Editing an antibody Fv against an ASCH domain protein

The target is an ASCH domain protein from Bacilli: MNERKTHELKILPEYFTAVASGIKRFEIRKNDRGYNVGDILRLNEYENGKYTGNVHVVEITYITDYAQQDNFVVLGIK

The starting Fv, with heavy (HC) and light (LC) chains each numbered sequentially: VH: EVQLVQSGAEVKKPGESLKISCKGSGYTFTKYTIGWVRQMPGKGLEWMGDIYIEYSSKYYSEKFKVQVTISADKSISTAYLQWSSLKASDTAMYYCARDIYFGSAAFAYWGQGTLVTVSS VL: DIVMTQTPLSLSVTPGQPASISCRSSQSLLDVLGIQELHWYLQKPGQSPQLLIYEAKYRFEGVPDRFSGSGSGTDFTLKISRVEAEDVGVYYCMQSVQRPYTFGQGTKVEIK

Folding the sequences together gives this model.
Amino acid sequence: MNERKTHELKILPEYFTAVASGIKRFEIRKNDRGYNVGDILRLNEYENGKYTGNVHVVEITYITDYAQQDNFVVLGIK
Amino acid sequence: EVQLVQSGAEVKKPGESLKISCKGSGYTFTKYTIGWVRQMPGKGLEWMGDIYIEYSSKYYSEKFKVQVTISADKSISTAYLQWSSLKASDTAMYYCARDIYFGSAAFAYWGQGTLVTVSS
Amino acid sequence: DIVMTQTPLSLSVTPGQPASISCRSSQSLLDVLGIQELHWYLQKPGQSPQLLIYEAKYRFEGVPDRFSGSGSGTDFTLKISRVEAEDVGVYYCMQSVQRPYTFGQGTKVEIK
């Protein structure tokens, strides 16, 4: 029954390009949204204090907080 | 135009409950965070907590965690700050504020404030 | 908790003269995305706070260009190039790199 959530996140241009090309397959984020495997991330490109309008959509495939600072998680994405 | 309109001033006695409101308009209410900020008389600003409306994801300052409840009603674009039992030390101005962009914790838009006076 | 320390706490300025307010944090405000999570607010007498500068250096829409922000890491500065009567009030810095979000104690700016 759990409906997958869609999370709107900001991402700087260098990382936007890396994720959009498929080279970068993870995101490190504060765990402030209650992420779950299967959730959707809308990565909004953010430059010079504003959103550019470019968005890339990925799905969370894995979550771990191993070796992270408190309140941070690594999100595996596809 | 983005606006946050708060409920009116309240005069209460210790031990009474209270729920104050913050109604947002001029934007998509569910896509932003509403934060609550306290200002005691003659004092500075204190972040109490916030709520990301879409998922009702709530975070509290430890100082306020057991003292207040933050909630929202999406159907009427309204966030709430609630006490179950007020103390005289809760006398303060309470502001709601919305972040500038989703994912940015800069509070760009502020309500007019709700003055809460708690006295015997 | 991250402690935010403003100096000075009070500032009296001749109209037309510059003003500078320092904000120092007990920990770096640089987040994992490379953003300085430091924001400046002005609370004019009897009014709600208003956002001036976000992410250390970006002016919020409608804020006059005589206001500028700078700094990184733990040291940040708000400058007013020519203080006007409407700039009177209390200035606060706030960090949002980690919860709980915390404000500086405020800097009261007055015209003399």

All structures and outcomes here were computed, and none was confirmed by experiment.

The first variant combined HC F102P and LC E37L. HC Phe102 lay against target Glu8, Asn44 and Tyr51, its backbone hydrogen-bonded to that tyrosine, while LC Glu37 formed a salt bridge with target Lys10. Grafting these edits onto the starting design, the initial reference, greatly loosened its predicted grip. No reliable pose emerged. Proline lacks an aromatic ring and a backbone NH, and leucine lacks a charge, so either edit could have been responsible.

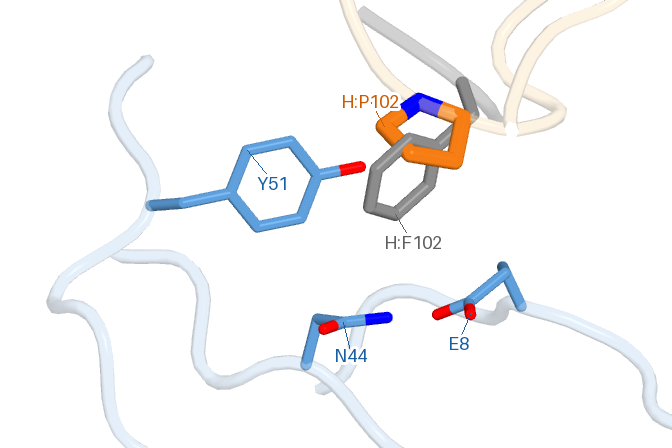
HC F102P beside target Glu8, Asn44 and Tyr51, with the old side chain gray, the new one orange and target residues blue. Each close-up shows one of several predicted models, with close polar atoms joined by dashes; only those that persist from model to model count as bonds in the text.

HC F107L changed a CDR-H3 residue with no lasting target contact. With this edit, the Fv was expected to bind about as tightly as the reference, which was kept. Leucine also stayed off the target, probably explaining the tolerance.

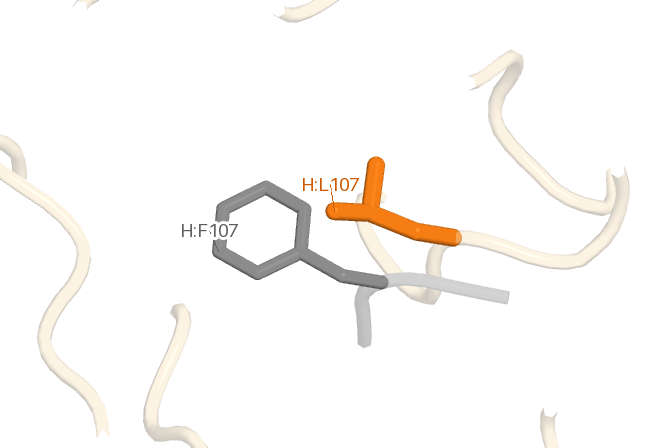
HC F107L, with no target residue close enough to draw.

Next came HC G103D and HC A105K in CDR-H3, with LC Q98D in CDR-L3. HC Gly103 grazed target Lys10, Arg33 and Tyr51, HC Ala105 had no consistent partner, and LC Gln98 brushed target Lys30. The variant behaved as an improved binder in the prediction and became the reference. HC Asp103 rested on target Glu8, Leu9 and Lys10, hydrogen-bonded with the Lys10 backbone and formed a salt bridge with Arg33. HC Lys105 paired with target Asp32, and LC Asp98 with target Lys30. Matching charges probably helped, although no single edit could be credited.

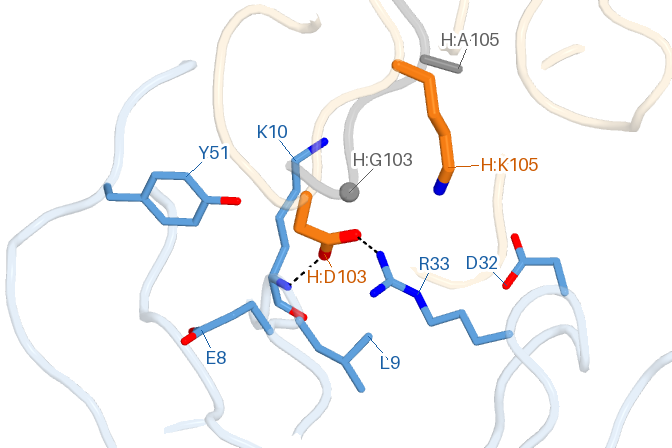
HC G103D and HC A105K with target Glu8, Leu9, Lys10, Asp32, Arg33 and Tyr51.

HC S104I replaced a CDR-H3 serine that only just reached target Lys10. With this edit made, binding was predicted to be better, and the variant became the reference. Isoleucine settled against target Tyr46 and Tyr51, suggesting that these rings favored a larger nonpolar neighbor over a small polar one. Contacts from LC Ile35 and LC Glu37 to target Lys10, seen in the starting design, also reappeared.

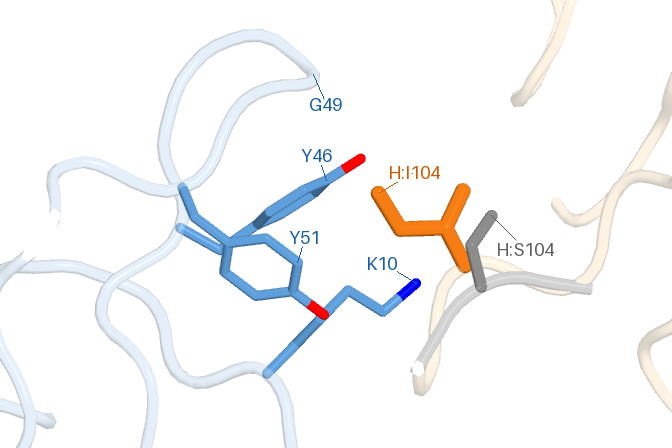
HC S104I with target Lys10, Tyr46, Gly49 and Tyr51.

In CDR-H2, HC Y55M altered a tyrosine that leaned on target Lys5 and hydrogen-bonded to the Thr6 backbone. With methionine in place, the modelled Fv bound far worse than the reference, and the edit was dropped. Methionine still lay against target Lys5, but the hydrogen bond was gone. Nonpolar contact alone apparently could not replace a rigid ring bearing a hydroxyl.

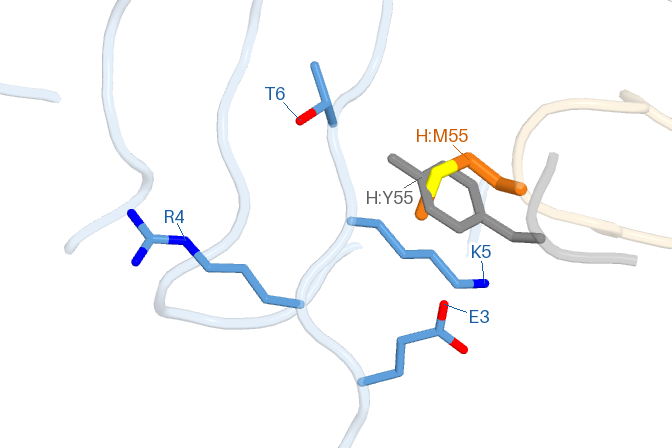
HC Y55M with target Glu3, Arg4, Lys5 and Thr6.

LC Y58A was tried with LC D98S. LC Tyr58, in CDR-L2, covered target Asn48 and Gly49, and LC Asp98 paired with target Lys30. Adding both edits to the reference sharply weakened its computed grip, so neither was kept. The alanine scarcely reached target Gly49, and the serine offered target Lys30 a hydrogen bond instead of a salt bridge. The cost may have come from lost surface contact, lost charge or both.

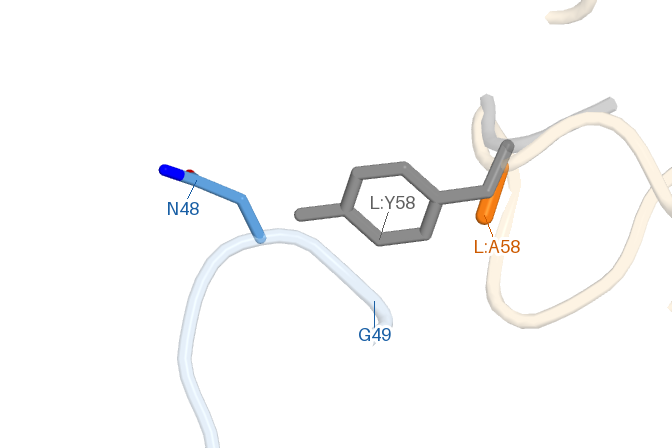
LC Y58A with target Asn48 and Gly49.

Another variant joined HC S57D in CDR-H2 to LC Q36N in CDR-L1. HC Ser57 lightly touched target Lys5, whereas LC Gln36 had no regular contact. With these edits, the Fv was expected to bind more tightly, and it became the reference. HC Asp57 formed a salt bridge with target Lys5, and LC Leu33 gained contact with target Leu12. The new charge pair was the likeliest cause, although LC Asn36, still off the target, could have acted indirectly.

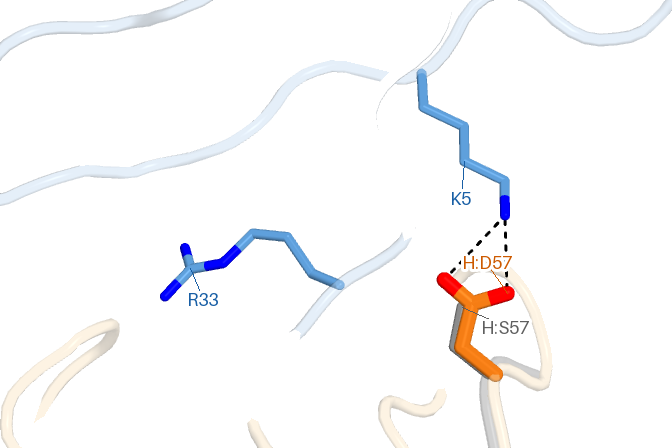
HC S57D with target Lys5 and Arg33.

HC D57E, HC D103V and LC Y58Q followed. HC Asp57 paired with target Lys5, HC Asp103 engaged target Leu9, Lys10 and Arg33, and LC Tyr58 covered target Asn48 and Gly49. The variant was modelled as a severely compromised binder, leaving the reference unchanged. Glutamate preserved the salt bridge to target Lys5. Valine touched target Glu8 and Lys10 but lost the hydrogen bonding to Lys10 and the pairing with Arg33, while glutamine reached only target Gly49. The valine and glutamine thus seemed the likelier causes.

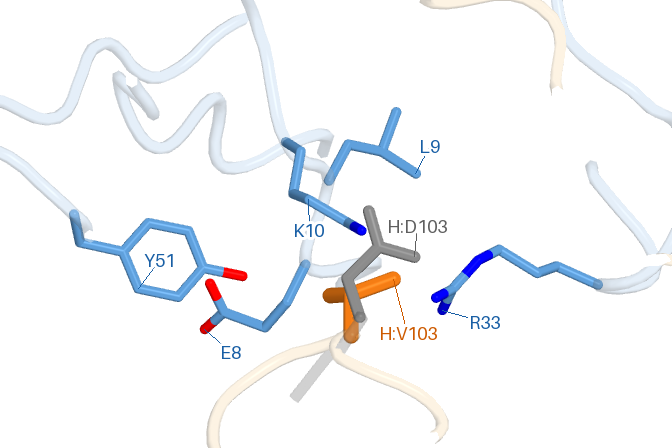
HC D103V with target Glu8, Leu9, Lys10, Arg33 and Tyr51.

HC Y52N and HC E54K changed CDR-H2 residues that had no persistent partner on the target. With both made, predicted binding was comparable, and the reference stood. Neither new residue engaged the target, which may be why even a charge reversal mattered little. HC Tyr59 lost its hydrogen bond to the target Asp32 backbone at no evident cost.

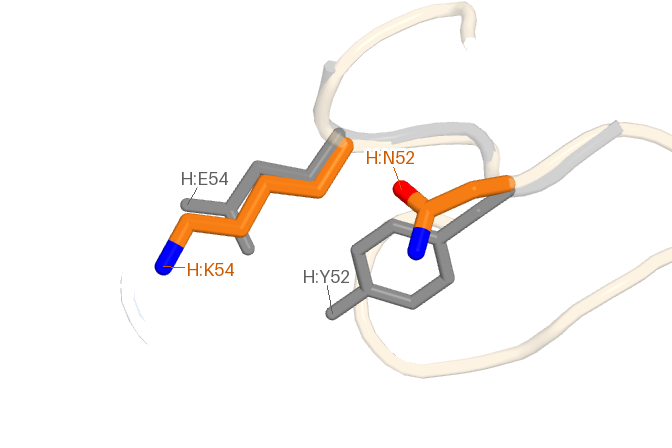
HC Y52N and HC E54K, with no target residue near enough to show.

The next variant carried HC D57Y, HC Y101R and LC Y58N. HC Asp57 paired with target Lys5, HC Tyr101 in CDR-H3 rested on target Tyr51, and LC Tyr58 lay over target Asn48 and Gly49. With these edits in place, computed binding was far worse than for the reference, and they were discarded. HC Tyr57 touched and hydrogen-bonded to target Lys5 and Arg33 but could form no salt bridge. HC Arg101 still met target Tyr51, and LC Asn58 retained only target Gly49. Reduced loop coverage and a more positive charge facing the target's basic residues were both plausible causes.

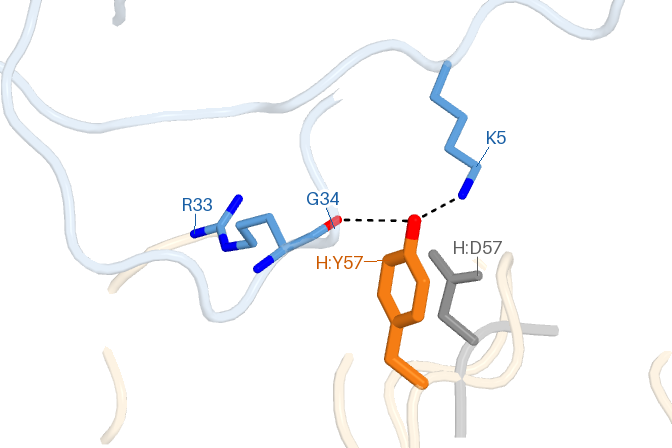
HC D57Y with target Lys5, Arg33 and Gly34.

HC D103Q was combined with LC L33K. HC Asp103 held target Leu9, Lys10 and Arg33, while LC Leu33 in CDR-L1 sat against target Lys10 and Leu12. Grafting the pair onto the reference drastically loosened its predicted grip, and neither was retained. The pose was too uncertain to assign contacts. Removing an acid beside target Arg33 and adding a base beside target Lys10 may have spoiled the charge match.

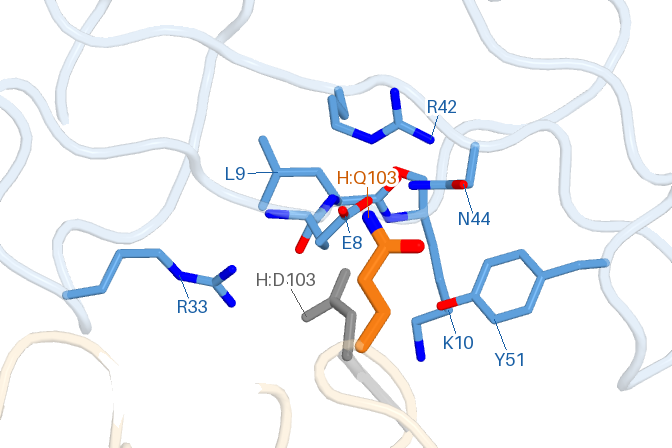
HC D103Q laid onto the reference pose, with nearby target residues including Glu8, Leu9, Lys10 and Arg33.

HC T33Y enlarged a CDR-H1 residue that made no stable contact. With tyrosine there, the Fv was expected to bind about as tightly, so the reference remained. The ring only skimmed target Arg33, presumably too lightly to matter.

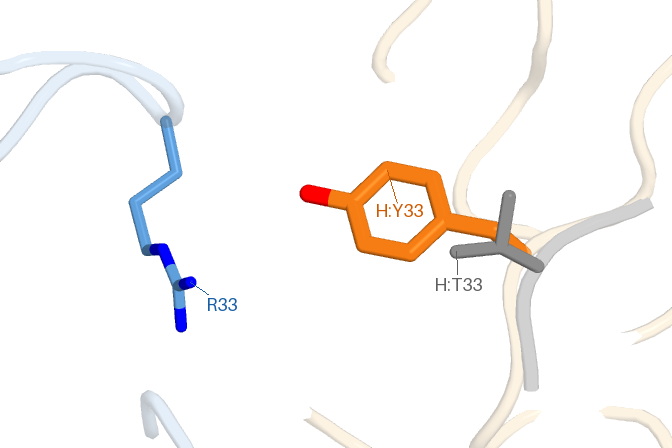
HC T33Y with target Arg33.

HC Y55L, LC D98N and LC R99K came together. HC Tyr55 touched target Glu3 and Lys5 and bonded to the Thr6 backbone. In CDR-L3, LC Asp98 paired with target Lys30, and LC Arg99 hydrogen-bonded to the target Asp32 backbone. In the prediction, this variant behaved as a much weaker binder than the reference and was set aside. Leucine retained only target Lys5, asparagine reduced the target Lys30 salt bridge to a hydrogen bond, and LC Lys99 found no lasting partner. The earlier methionine result suggested that losing HC Tyr55 explained at least part of the decline.

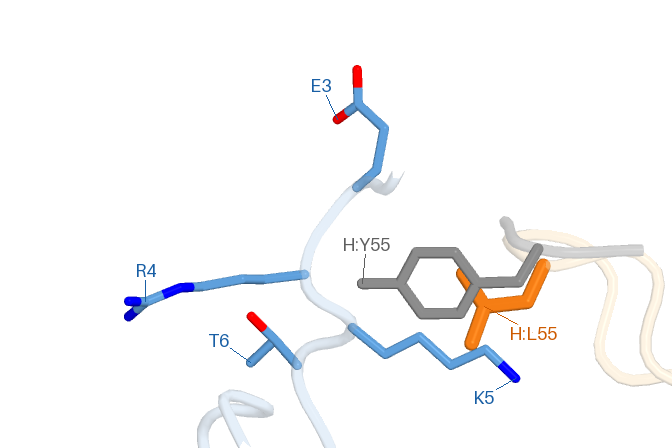
HC Y55L with target Glu3, Arg4, Lys5 and Thr6.

HC E54K was then paired with HC A106P in CDR-H3. Neither original residue consistently touched the target. With these edits made, computed binding was comparable, and the reference was kept. The lysine grazed target Thr6 and the proline stayed clear, so both positions probably contributed little directly.

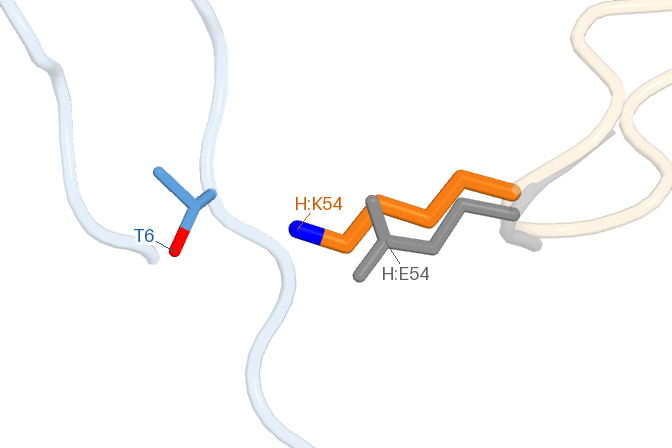
HC E54K with target Thr6.

HC I53P and HC E54K altered CDR-H2 neighbors, both without sustained target contact. With the pair in place, the modelled Fv bound about the same, and the reference did not change. Both new side chains remained off the target, a likely reason for the tolerance.

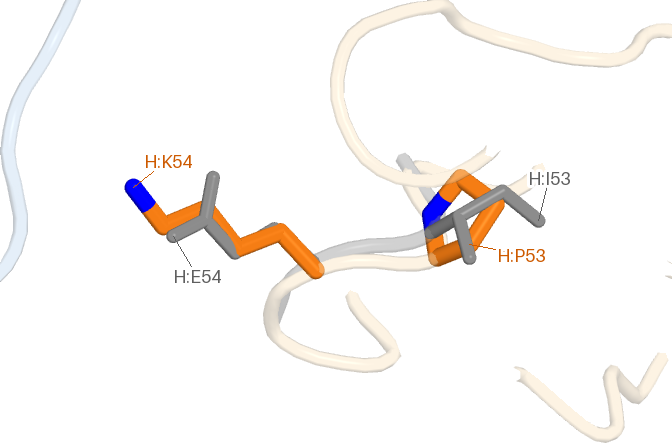
HC I53P and HC E54K, with no target residue close enough to appear.

HC D57Q and HC I104T changed the aspartate paired with target Lys5 and the isoleucine against target Tyr46 and Tyr51. Adding them to the reference loosened its predicted grip, and they were not kept. Glutamine traded the salt bridge for a hydrogen bond to the target Arg33 backbone, threonine hardly reached the tyrosines, and HC Phe102 lost its hold on target Tyr51. Either the missing charge or the reduced nonpolar contact could explain the result.

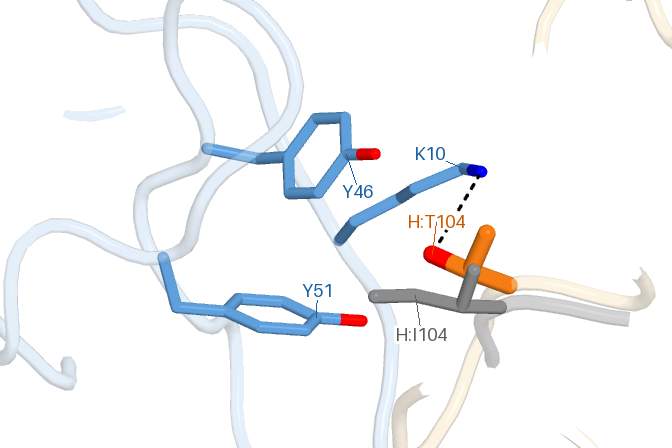
HC I104T with target Lys10, Tyr46 and Tyr51.

The best design carried HC S57D, G103D, S104I and A105K, with LC Q36N and Q98D. It had a confidently modelled interface and was predicted to bind far better than the start: VH: EVQLVQSGAEVKKPGESLKISCKGSGYTFTKYTIGWVRQMPGKGLEWMGDIYIEYSDKYYSEKFKVQVTISADKSISTAYLQWSSLKASDTAMYYCARDIYFDIKAFAYWGQGTLVTVSS VL: DIVMTQTPLSLSVTPGQPASISCRSSQSLLDVLGINELHWYLQKPGQSPQLLIYEAKYRFEGVPDRFSGSGSGTDFTLKISRVEAEDVGVYYCMQSVDRPYTFGQGTKVEIK

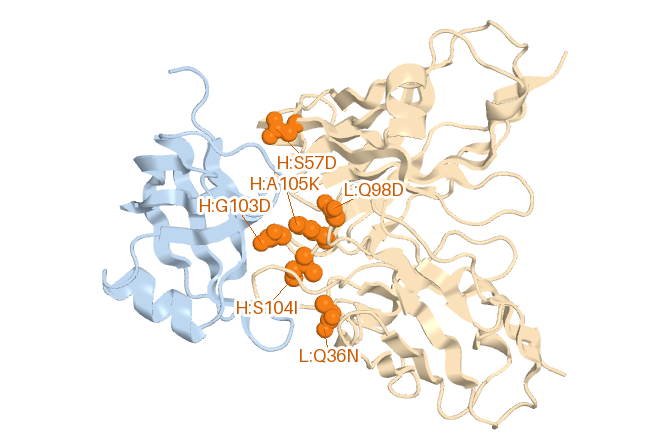
The final complex, with the target pale blue, the Fv pale orange and side chains that differ from the start as orange spheres.

Against this target, the predictions favored acids facing its basic residues: HC Asp57 at target Lys5, HC Asp103 at target Arg33, LC Asp98 at target Lys30, and LC Glu37 and LC Glu55 at target Lys10. HC Lys105 supplied the opposite pairing with target Asp32. None of these was tested alone.

They also favored aromatic or bulky nonpolar side chains at HC Tyr101, HC Phe102 and HC Ile104, around target Tyr46 and Tyr51, along with HC Tyr55 by target Lys5 and Thr6, and probably LC Tyr58 over target Asn48 and Gly49. Single edits gave the clearest support to HC Ile104 and HC Tyr55. Edits confined to positions away from the interface offered little. The predictions argued against neutralizing the paired acids, replacing the contacting aromatic rings, or putting positive charge beside target Lys10.